# Mutating a nanobody against an acyl carrier protein

The site on this acyl carrier protein from Alteromonadales poses a mixed chemical problem: aspartates and glutamates lie among exposed leucines and phenylalanines, on helices and their connecting loops. A binder has to cover nonpolar surface without stripping water from charged groups that it cannot pair with.

Target sequence: MKNMLTEVDVKQAMTDSGVTADVSNLGSEQAFSEYGLDSLDLFNLFVELEGKTGVTVPDEDLDKLKSIDDVLVYFNKS

Starting nanobody (VHH): QVQLVETGGGLVQPGGSLRLSCTASGFTFSDYDFRWVRQAPGKGLEWLSGINAETGLKTYADSVKGRFTISRDNAKNTLYLQMNSLQPDDTAVYFCAAASLRPLRRNRRGGQGAYWGQGTQVTVSS

Here is the predicted structure of the unmutated complex.
């Protein structure tokens, strides 16, 4: 049985990848950039998520990943 | 060739002010997020402030909020940190860094990551 990513998993990955902001209040539909996460934060997050899931994000898909909900949709499709 | 150069550090008395500059070349300045970080003697890196390229959103660590102001001048390819009410605890080497998501991912092949300056020393002492 394949484990699906949850919002909690994504927030844990943010912490594990070195995001210093407290992400507990980040809404699942809220844009990462509105919350103050920058490109280095997102780069590290996506490296962490790719490692945890085995799913690779090609460059053309990066614009699709702007919120937790976007990440869940992308990484859970299979 | 990419370069980030910090200037404006120096010795200042407690309660004083300094403005740091970070001048960039070798990339499209307006496309990059910027951050300021510092490293006090014998300590790790501490994130201080960031400015988002797309939204212009400015963020600050609690330790500097109200005292430090980040800004950027895209026409001059220069990032600024205005530091007021400096205290001895602010003594550190201050670095600017630049990042953009797509170049970071592409730079894995070229061996380049986020861009960092050499740092500028700020010393707060009477």
């Amino acid at each position: 049985m394949k484990n699906m990513l949850t919002e909690v998993d994504v927030k844990q990955a943010m912490t594990d990848s070195g995001v210093t902001a407290d992400v507990s209040n980040l809404g699942s539909e809220q844009a990462f950039s509105e919350y103050g996460l920058d490109s280095l934060d997102l780069f590290n997050l996506f490296v962490e998520l790719e490692g945890k899931t085995g799913v690779t994000v090609p460059d053309e898909d990066l614009d699709k990943l702007k919120s937790i909900d976007d990440v869940l949709v992308y990484f859970n499709k299979s | 060739q990419v370069q980030l150069v910090e200037t404006g550090g120096g010795l200042v008395q407690p309660g004083g002010s300094l403005r740091l500059s970070c001048t960039a070349s070798g990339f499209t300045f307006s496309d990059y997020d910027f951050r300021w970080v510092r490293q006090a003697p014998g300590k790790g890196l501490e994130w201080l402030s960031g400015i988002n390229a797309e939204t212009g959103l400015k963020t600050y660590a609690d330790s500097v909020k109200g005292r430090f102001t980040i800004s950027r001048d895209n026409a001059k390819n220069t990032l600024y940190l205005q530091m007021n009410s400096l205290q001895p605890d602010d003594t550190a080497v201050y670095f600017c860094a630049a990042a953009s998501l797509r170049p970071l991912r592409r730079n894995r092949r070229g061996g380049q990551g986020a861009y960092w300056g050499q740092g500028t020393q700020v010393t707060v002492s009477s």

All structures, and all verdicts on whether a mutation strengthens, weakens or maintains binding, come from computation rather than measurement. Numbering is sequential along each chain, and residues belong to the binder unless assigned to the target. Each candidate is made from the running best and compared with it.

## D33→S

D33 in CDR1 rests against target D38 and hydrogen-bonds to the side chain and backbone of target S39. With serine, the modelled interaction gets much weaker, and the starting design stays. The candidate cannot be placed reliably. Serine, shorter and uncharged, probably cannot reproduce the carboxylate's hydrogen bonds.

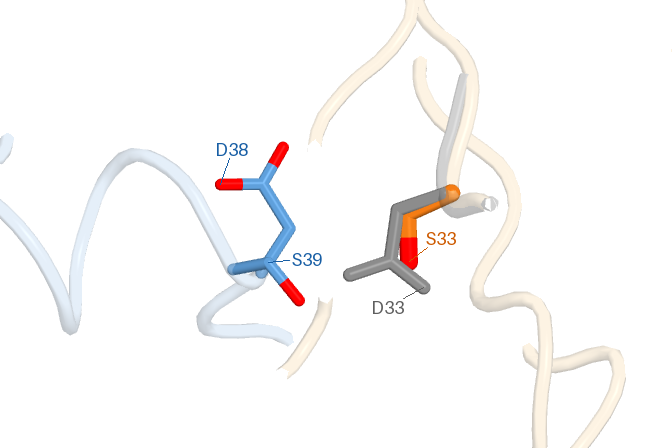
D33→S laid onto the earlier pose, with the old side chain gray, the new one orange, and target D38 and S39 blue. Only one of the repeated predictions is pictured each time, with dashes for its possible hydrogen bonds; the text goes by what most predictions agree on, which may be fewer bonds.

## L57→Y

L57 in CDR2 lies against target E34. Tyrosine is predicted to be harmless but no better, and is not kept. It retains that contact, while small shifts bring N52 to target S33 and T59 to target G36 and take R35 off target L40. The position seems to have room for a ring without rewarding it.

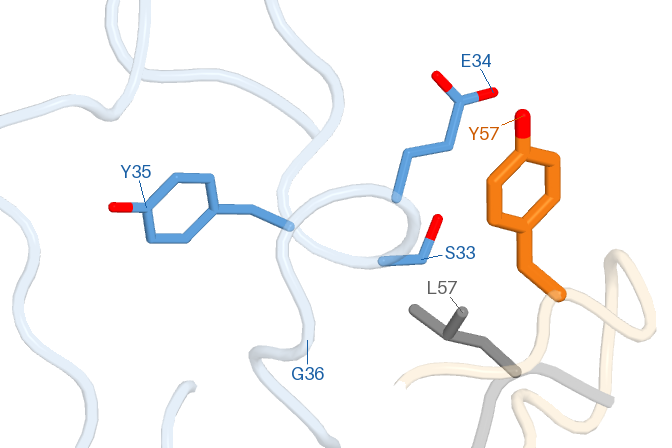
L57→Y beside target S33, E34, Y35 and G36.

## T55→S + R105→L

T55 in CDR2 only grazes target S33. R105 in CDR3 contacts target F43 and L62, forms salt bridges with target E50 and D59, and hydrogen-bonds to the backbone of target V57. This candidate is a better predicted binder and becomes the running best. S55 settles against target S33 and hydrogen-bonds to its backbone, whereas L105 merely brushes target F43 and R102 loses its bond to the target D59 backbone. The contacts suggest serine as the source of the gain, though this pair alone cannot establish it.

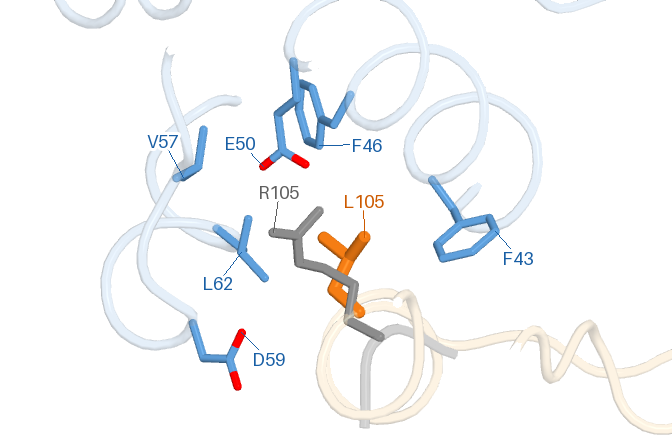
R105→L with target F43, E50, V57, D59 and L62.

## L101→V + L105→R

L101 in CDR3 sits among target S39, L42, F43, F46 and L62, while L105 hardly reaches target F43. Together the mutations are predicted to be harmful and are dropped. No dependable binding arrangement emerges; valine may be too short to fill the hydrophobic patch.

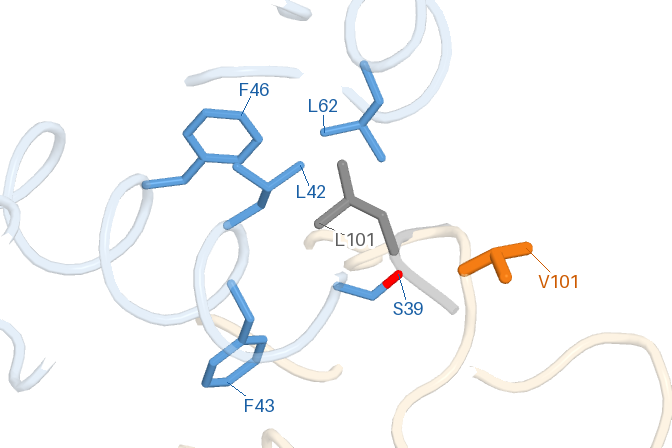
L101→V among target S39, L42, F43, F46 and L62.

## P103→L + L105→R + R109→G

In CDR3, P103 and R109 have no consistent target partner, and L105 skims target F43. Predicted binding is about the same, so the running best stands. R105 regains target F43, L62, E50 and the V57 backbone, G109 grazes target F43, and L103 remains free. The cost of dehydrating arginine may offset its added contacts.

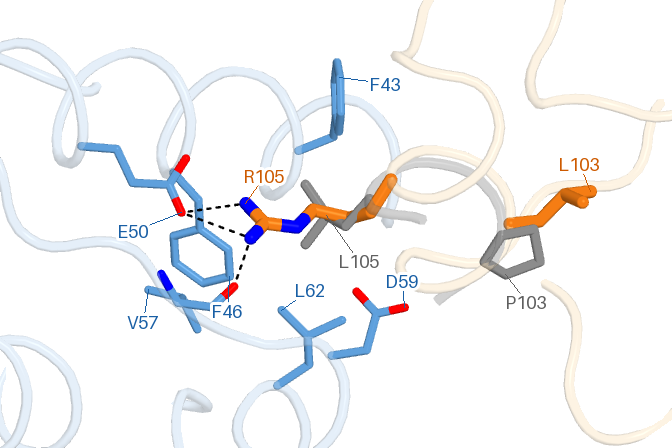
L105→R and P103→L with target F43, E50, V57 and L62.

## L101→W

Tryptophan replaces the leucine lodged against target L42, F43, F46 and L62. The result is a far poorer predicted binder, which is discarded. Without a trustworthy pose the cause is uncertain, but the indole is probably too bulky for this space.

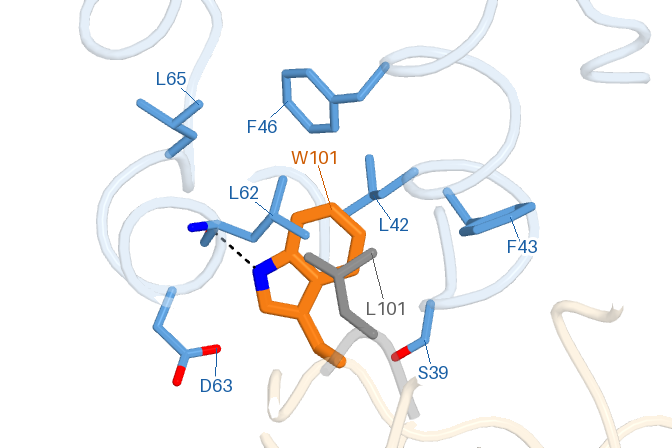
L101→W with target S39, L42, F43, F46 and L62.

## L104→I

L104 in CDR3 makes no lasting target contact in the running best. Isoleucine leaves the modelled interaction essentially unchanged and is not adopted. I104 is equally unengaged, which probably explains the tolerance. A salt bridge appears between R109 and target E50 without evident benefit.

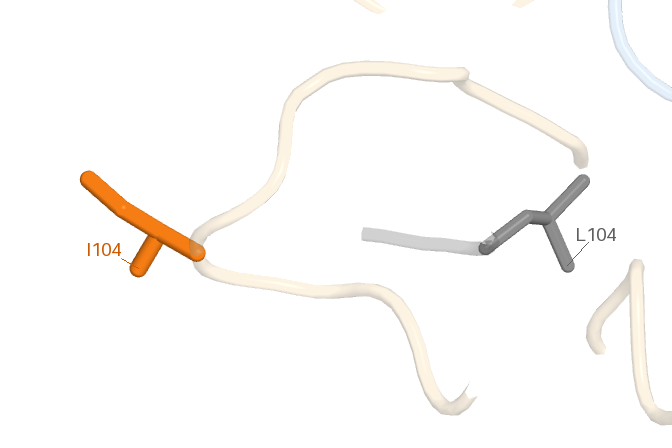
L104→I with the old binder laid onto the new pose and no target residue close enough to draw.

## D33→L + L104→Y

D33 hydrogen-bonds to target S39 beside target D38, whereas L104 has no regular partner. The pair is predicted to be very harmful and is rejected. The complex cannot be modelled with confidence. Leucine's side chain cannot accept hydrogen bonds, which fits a need for aspartate here, although Y104 may contribute.

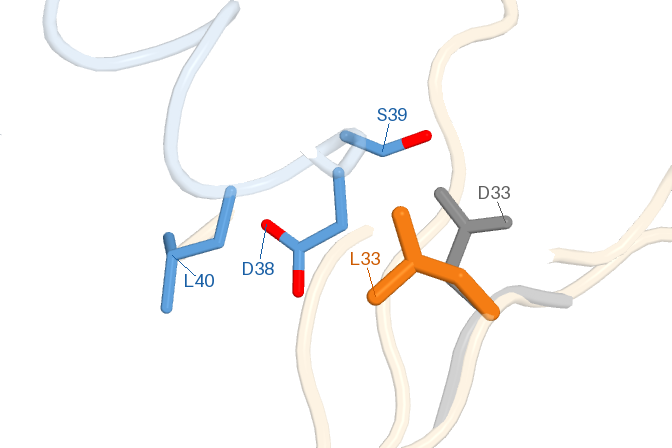
D33→L laid onto the earlier pose, near target D38, S39 and L40.

## R35→H + L101→T

R35 in CDR1 forms salt bridges with target D38 and D41 and touches target L40; L101 occupies the patch around target F43. The modelled interaction gets far weaker, and neither mutation is kept. No reliable pose is found. Histidine is shorter than arginine and mostly neutral, and threonine brings a hydroxyl to nonpolar surface, so either could be responsible.

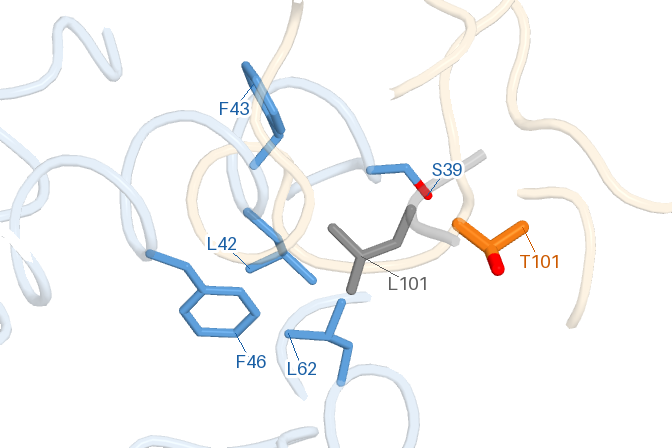
L101→T laid onto the earlier pose, among target L42, F43, F46 and L62.

## L105→R

L105, in marginal contact with target F43, reverts to arginine on its own. The mutation is predicted to be harmless, and leucine stays. R105 here only brushes target D59. Since the two residues are about equivalent, T55→S likely accounts for the earlier gain, and L101→V for the loss in its own pairing.

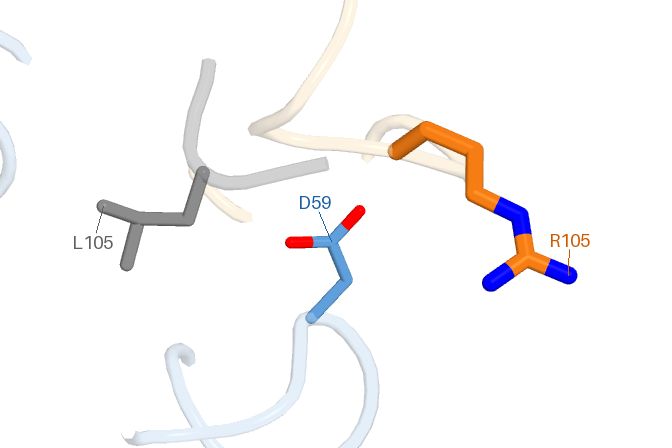
L105→R near target D59, with the old binder laid onto the new pose.

## S55→K + L57→K + A99→I

S55 bonds to the backbone of target S33, L57 touches target E34, and A99 in CDR3 lies against target S39 and L40. This candidate is a much poorer predicted binder and is set aside. Its placement is unresolved. Although lysines complement the target's charge, K55 may forfeit the serine's hydrogen bond and I99 may crowd the target helix.

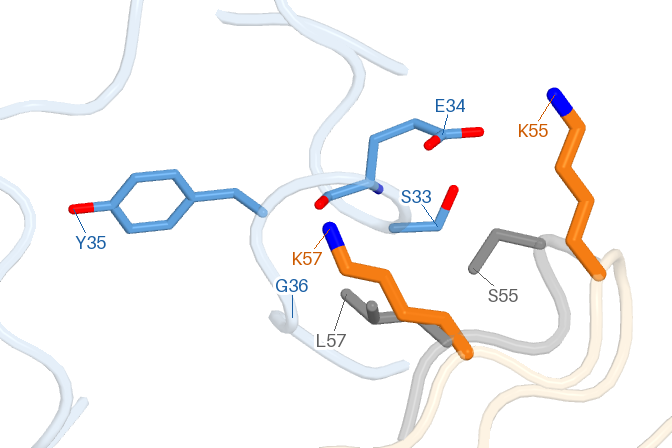
L57→K and S55→K laid onto the earlier pose, beside target S33, E34, Y35 and G36.

## L105→W

Tryptophan replaces a leucine that scarcely meets target F43. The modelled interaction gets much stronger, making this the running best. W105 spreads across target F43, F46, V47, E50, V57, D59 and L62 and hydrogen-bonds to the target V57 backbone. R102 also touches target L62 and recovers its bond to the target D59 backbone. The indole probably succeeds by combining a broad nonpolar face with a hydrogen-bond donor.

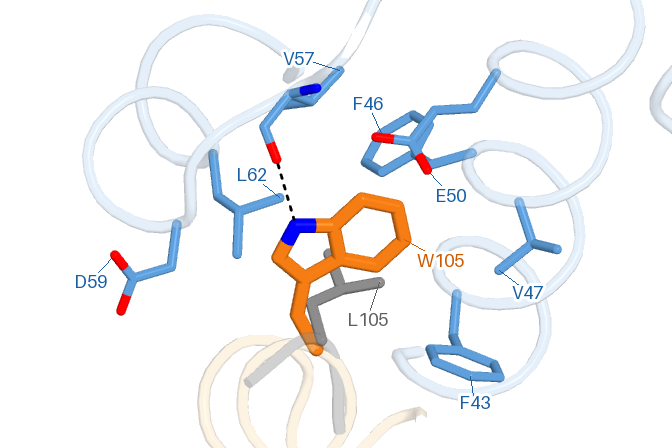
L105→W with target F43, F46, V47, E50, V57, D59 and L62.

## R102→K

R102 in CDR3 pairs with target D63, touches target L62 and bonds to the target D59 backbone. Predicted binding holds steady with lysine, and arginine is retained. K102 loses only the backbone bond, suggesting that this bond is dispensable while the salt bridge and packing persist.

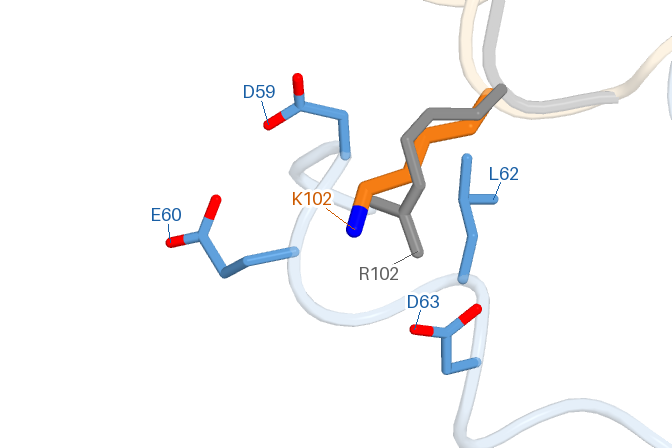
R102→K beside target D59, E60, L62 and D63.

## L57→T + L104→I + W105→R

L57 now touches target E34 and Y35, L104 meets target S39, L40 and F43, and W105 covers the surface between target F43 and V57. The combination is predicted to be very harmful and is dropped. T57 gains a bond to the target E34 backbone and I104 keeps target S39 and F43, but R105 only grazes target D59, and L101 and R102 lose contacts. Removing the indole is the likeliest cause, though it is not isolated.

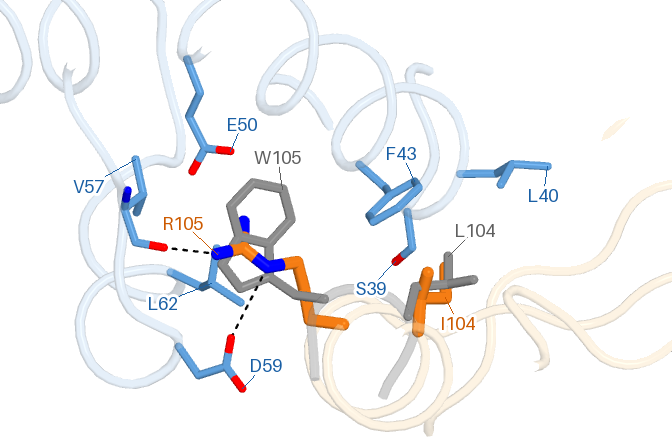
W105→R and L104→I with target S39, L40, F43, E50 and D59.

## L101→R + L104→I + W105→R

All three original residues contact target F43, with L101 and W105 also sharing target F46 and L62. A far poorer predicted binder results, leaving the running best in place. No convincing pose is obtained, plausibly because charged groups now face the nonpolar surface that leucine and tryptophan covered.

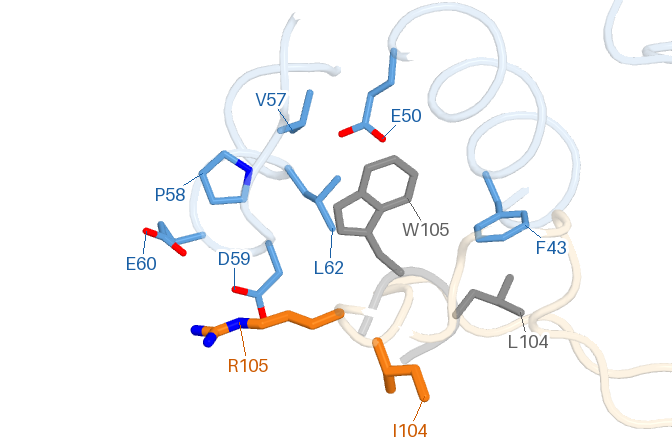
W105→R and L104→I laid onto the earlier pose, with target F43, E50, V57, D59 and L62.

## L57→V + A99→S + A114→H

L57 lies against target E34 and Y35, while A99 and A114 in CDR3 both touch target L40. The mutations are jointly predicted to be helpful, and all enter the running best. V57 contacts target E34 and G36, and S99 and H114 both keep target L40. S99 adds side-chain and backbone hydrogen bonds to target S39, and the backbone bond from L101 to that residue passes to S100. This richer network may explain the gain, but no single mutation can be credited.

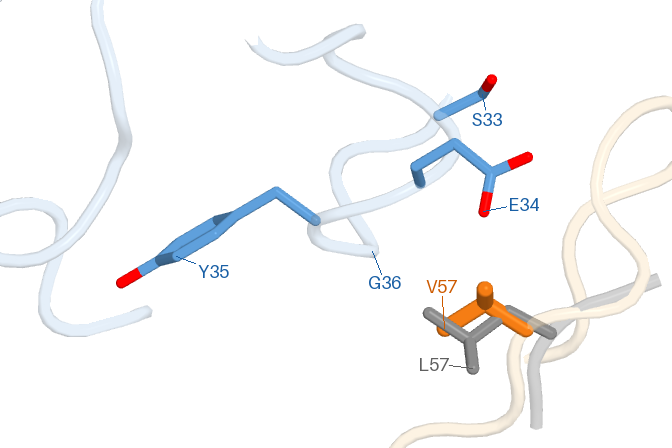
L57→V beside target S33, E34, Y35 and G36.

## W105→R + G113→P

W105 spans the surface around target F43, F46 and V57, while G113 in CDR3 has no stable contact. The modelled interaction gets weaker, so both mutations are left behind. R105 just reaches target D59, P113 stays unengaged, and R108 loses target F43 and its salt bridge with target E50. The missing indole is again a likely cause, although proline could also distort the loop.

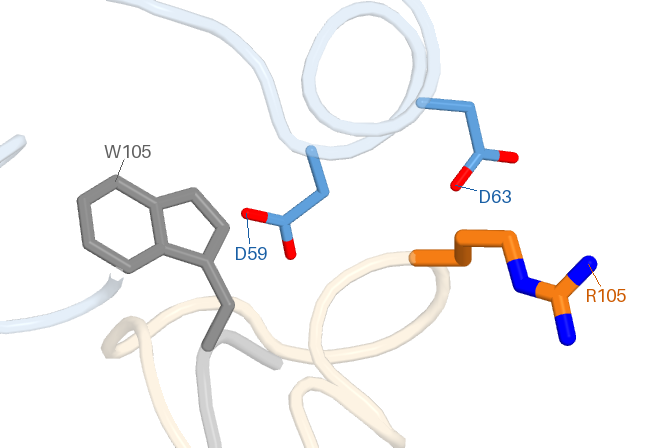
W105→R near target D59 and D63, with the old binder laid onto the new pose.

## S100→N

S100 in CDR3 hydrogen-bonds through its backbone to target S39. Asparagine is predicted to be strongly harmful and is not kept. N100 makes only glancing contact with target S39, and L104 loses that residue. Because the lost bond involves the main chain, the larger side chain probably acts by displacing the loop.

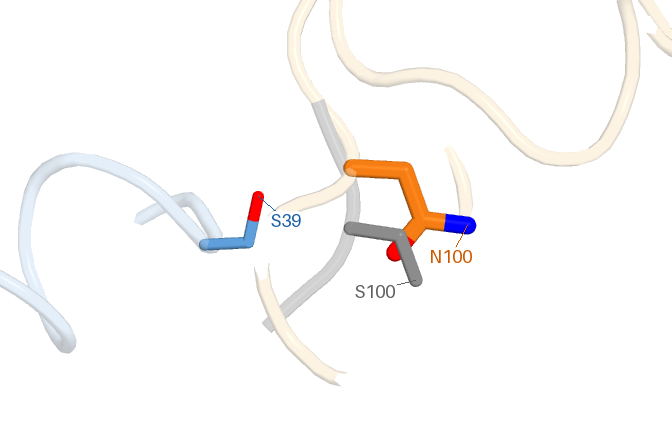
S100→N beside target S39.

## The design with T55→S + L57→V + A99→S + R105→W + A114→H

The overall best is a far better predicted binder than the starting nanobody, and its interface is modelled with confidence.

Final sequence: QVQLVETGGGLVQPGGSLRLSCTASGFTFSDYDFRWVRQAPGKGLEWLSGINAESGVKTYADSVKGRFTISRDNAKNTLYLQMNSLQPDDTAVYFCAASSLRPLWRNRRGGQGHYWGQGTQVTVSS

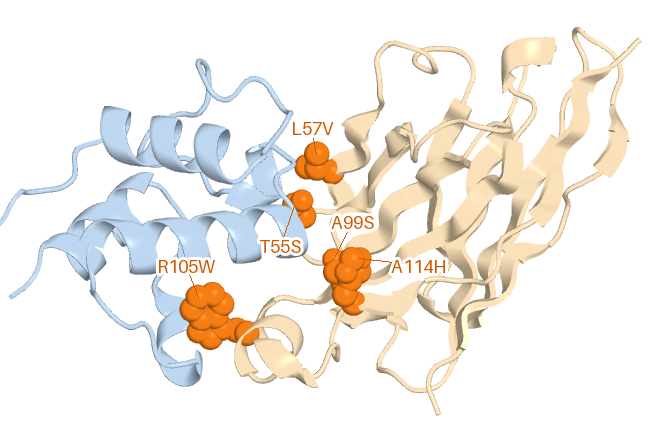
The whole final complex, with the target pale blue, the binder pale orange and side chains that differ from the start as orange spheres.

The predictions favor a binder that surrounds target S39 with hydrogen bonds and covers the neighbouring nonpolar patch. The polar side calls for aspartate at binder position 33 and small residues at 99 and 100, with serine at 55 reaching the target S33 backbone. R35 pairs with target D38 and D41, though it is never tested alone. The patch around target F43, F46 and L62 favors leucine at 101 and tryptophan at 105, the clearest single gain.

Position 102 accepts either arginine or lysine opposite target D63, and positions 57 and 104 tolerate some hydrophobic exchanges. The predictions argue against replacing D33, enlarging S100, making L101 smaller or bulkier, or trading W105 for arginine. Acidic as the site is, no candidate that introduces an arginine or lysine improves predicted binding, so fit and well-placed hydrogen bonds appear to matter more than extra positive charge.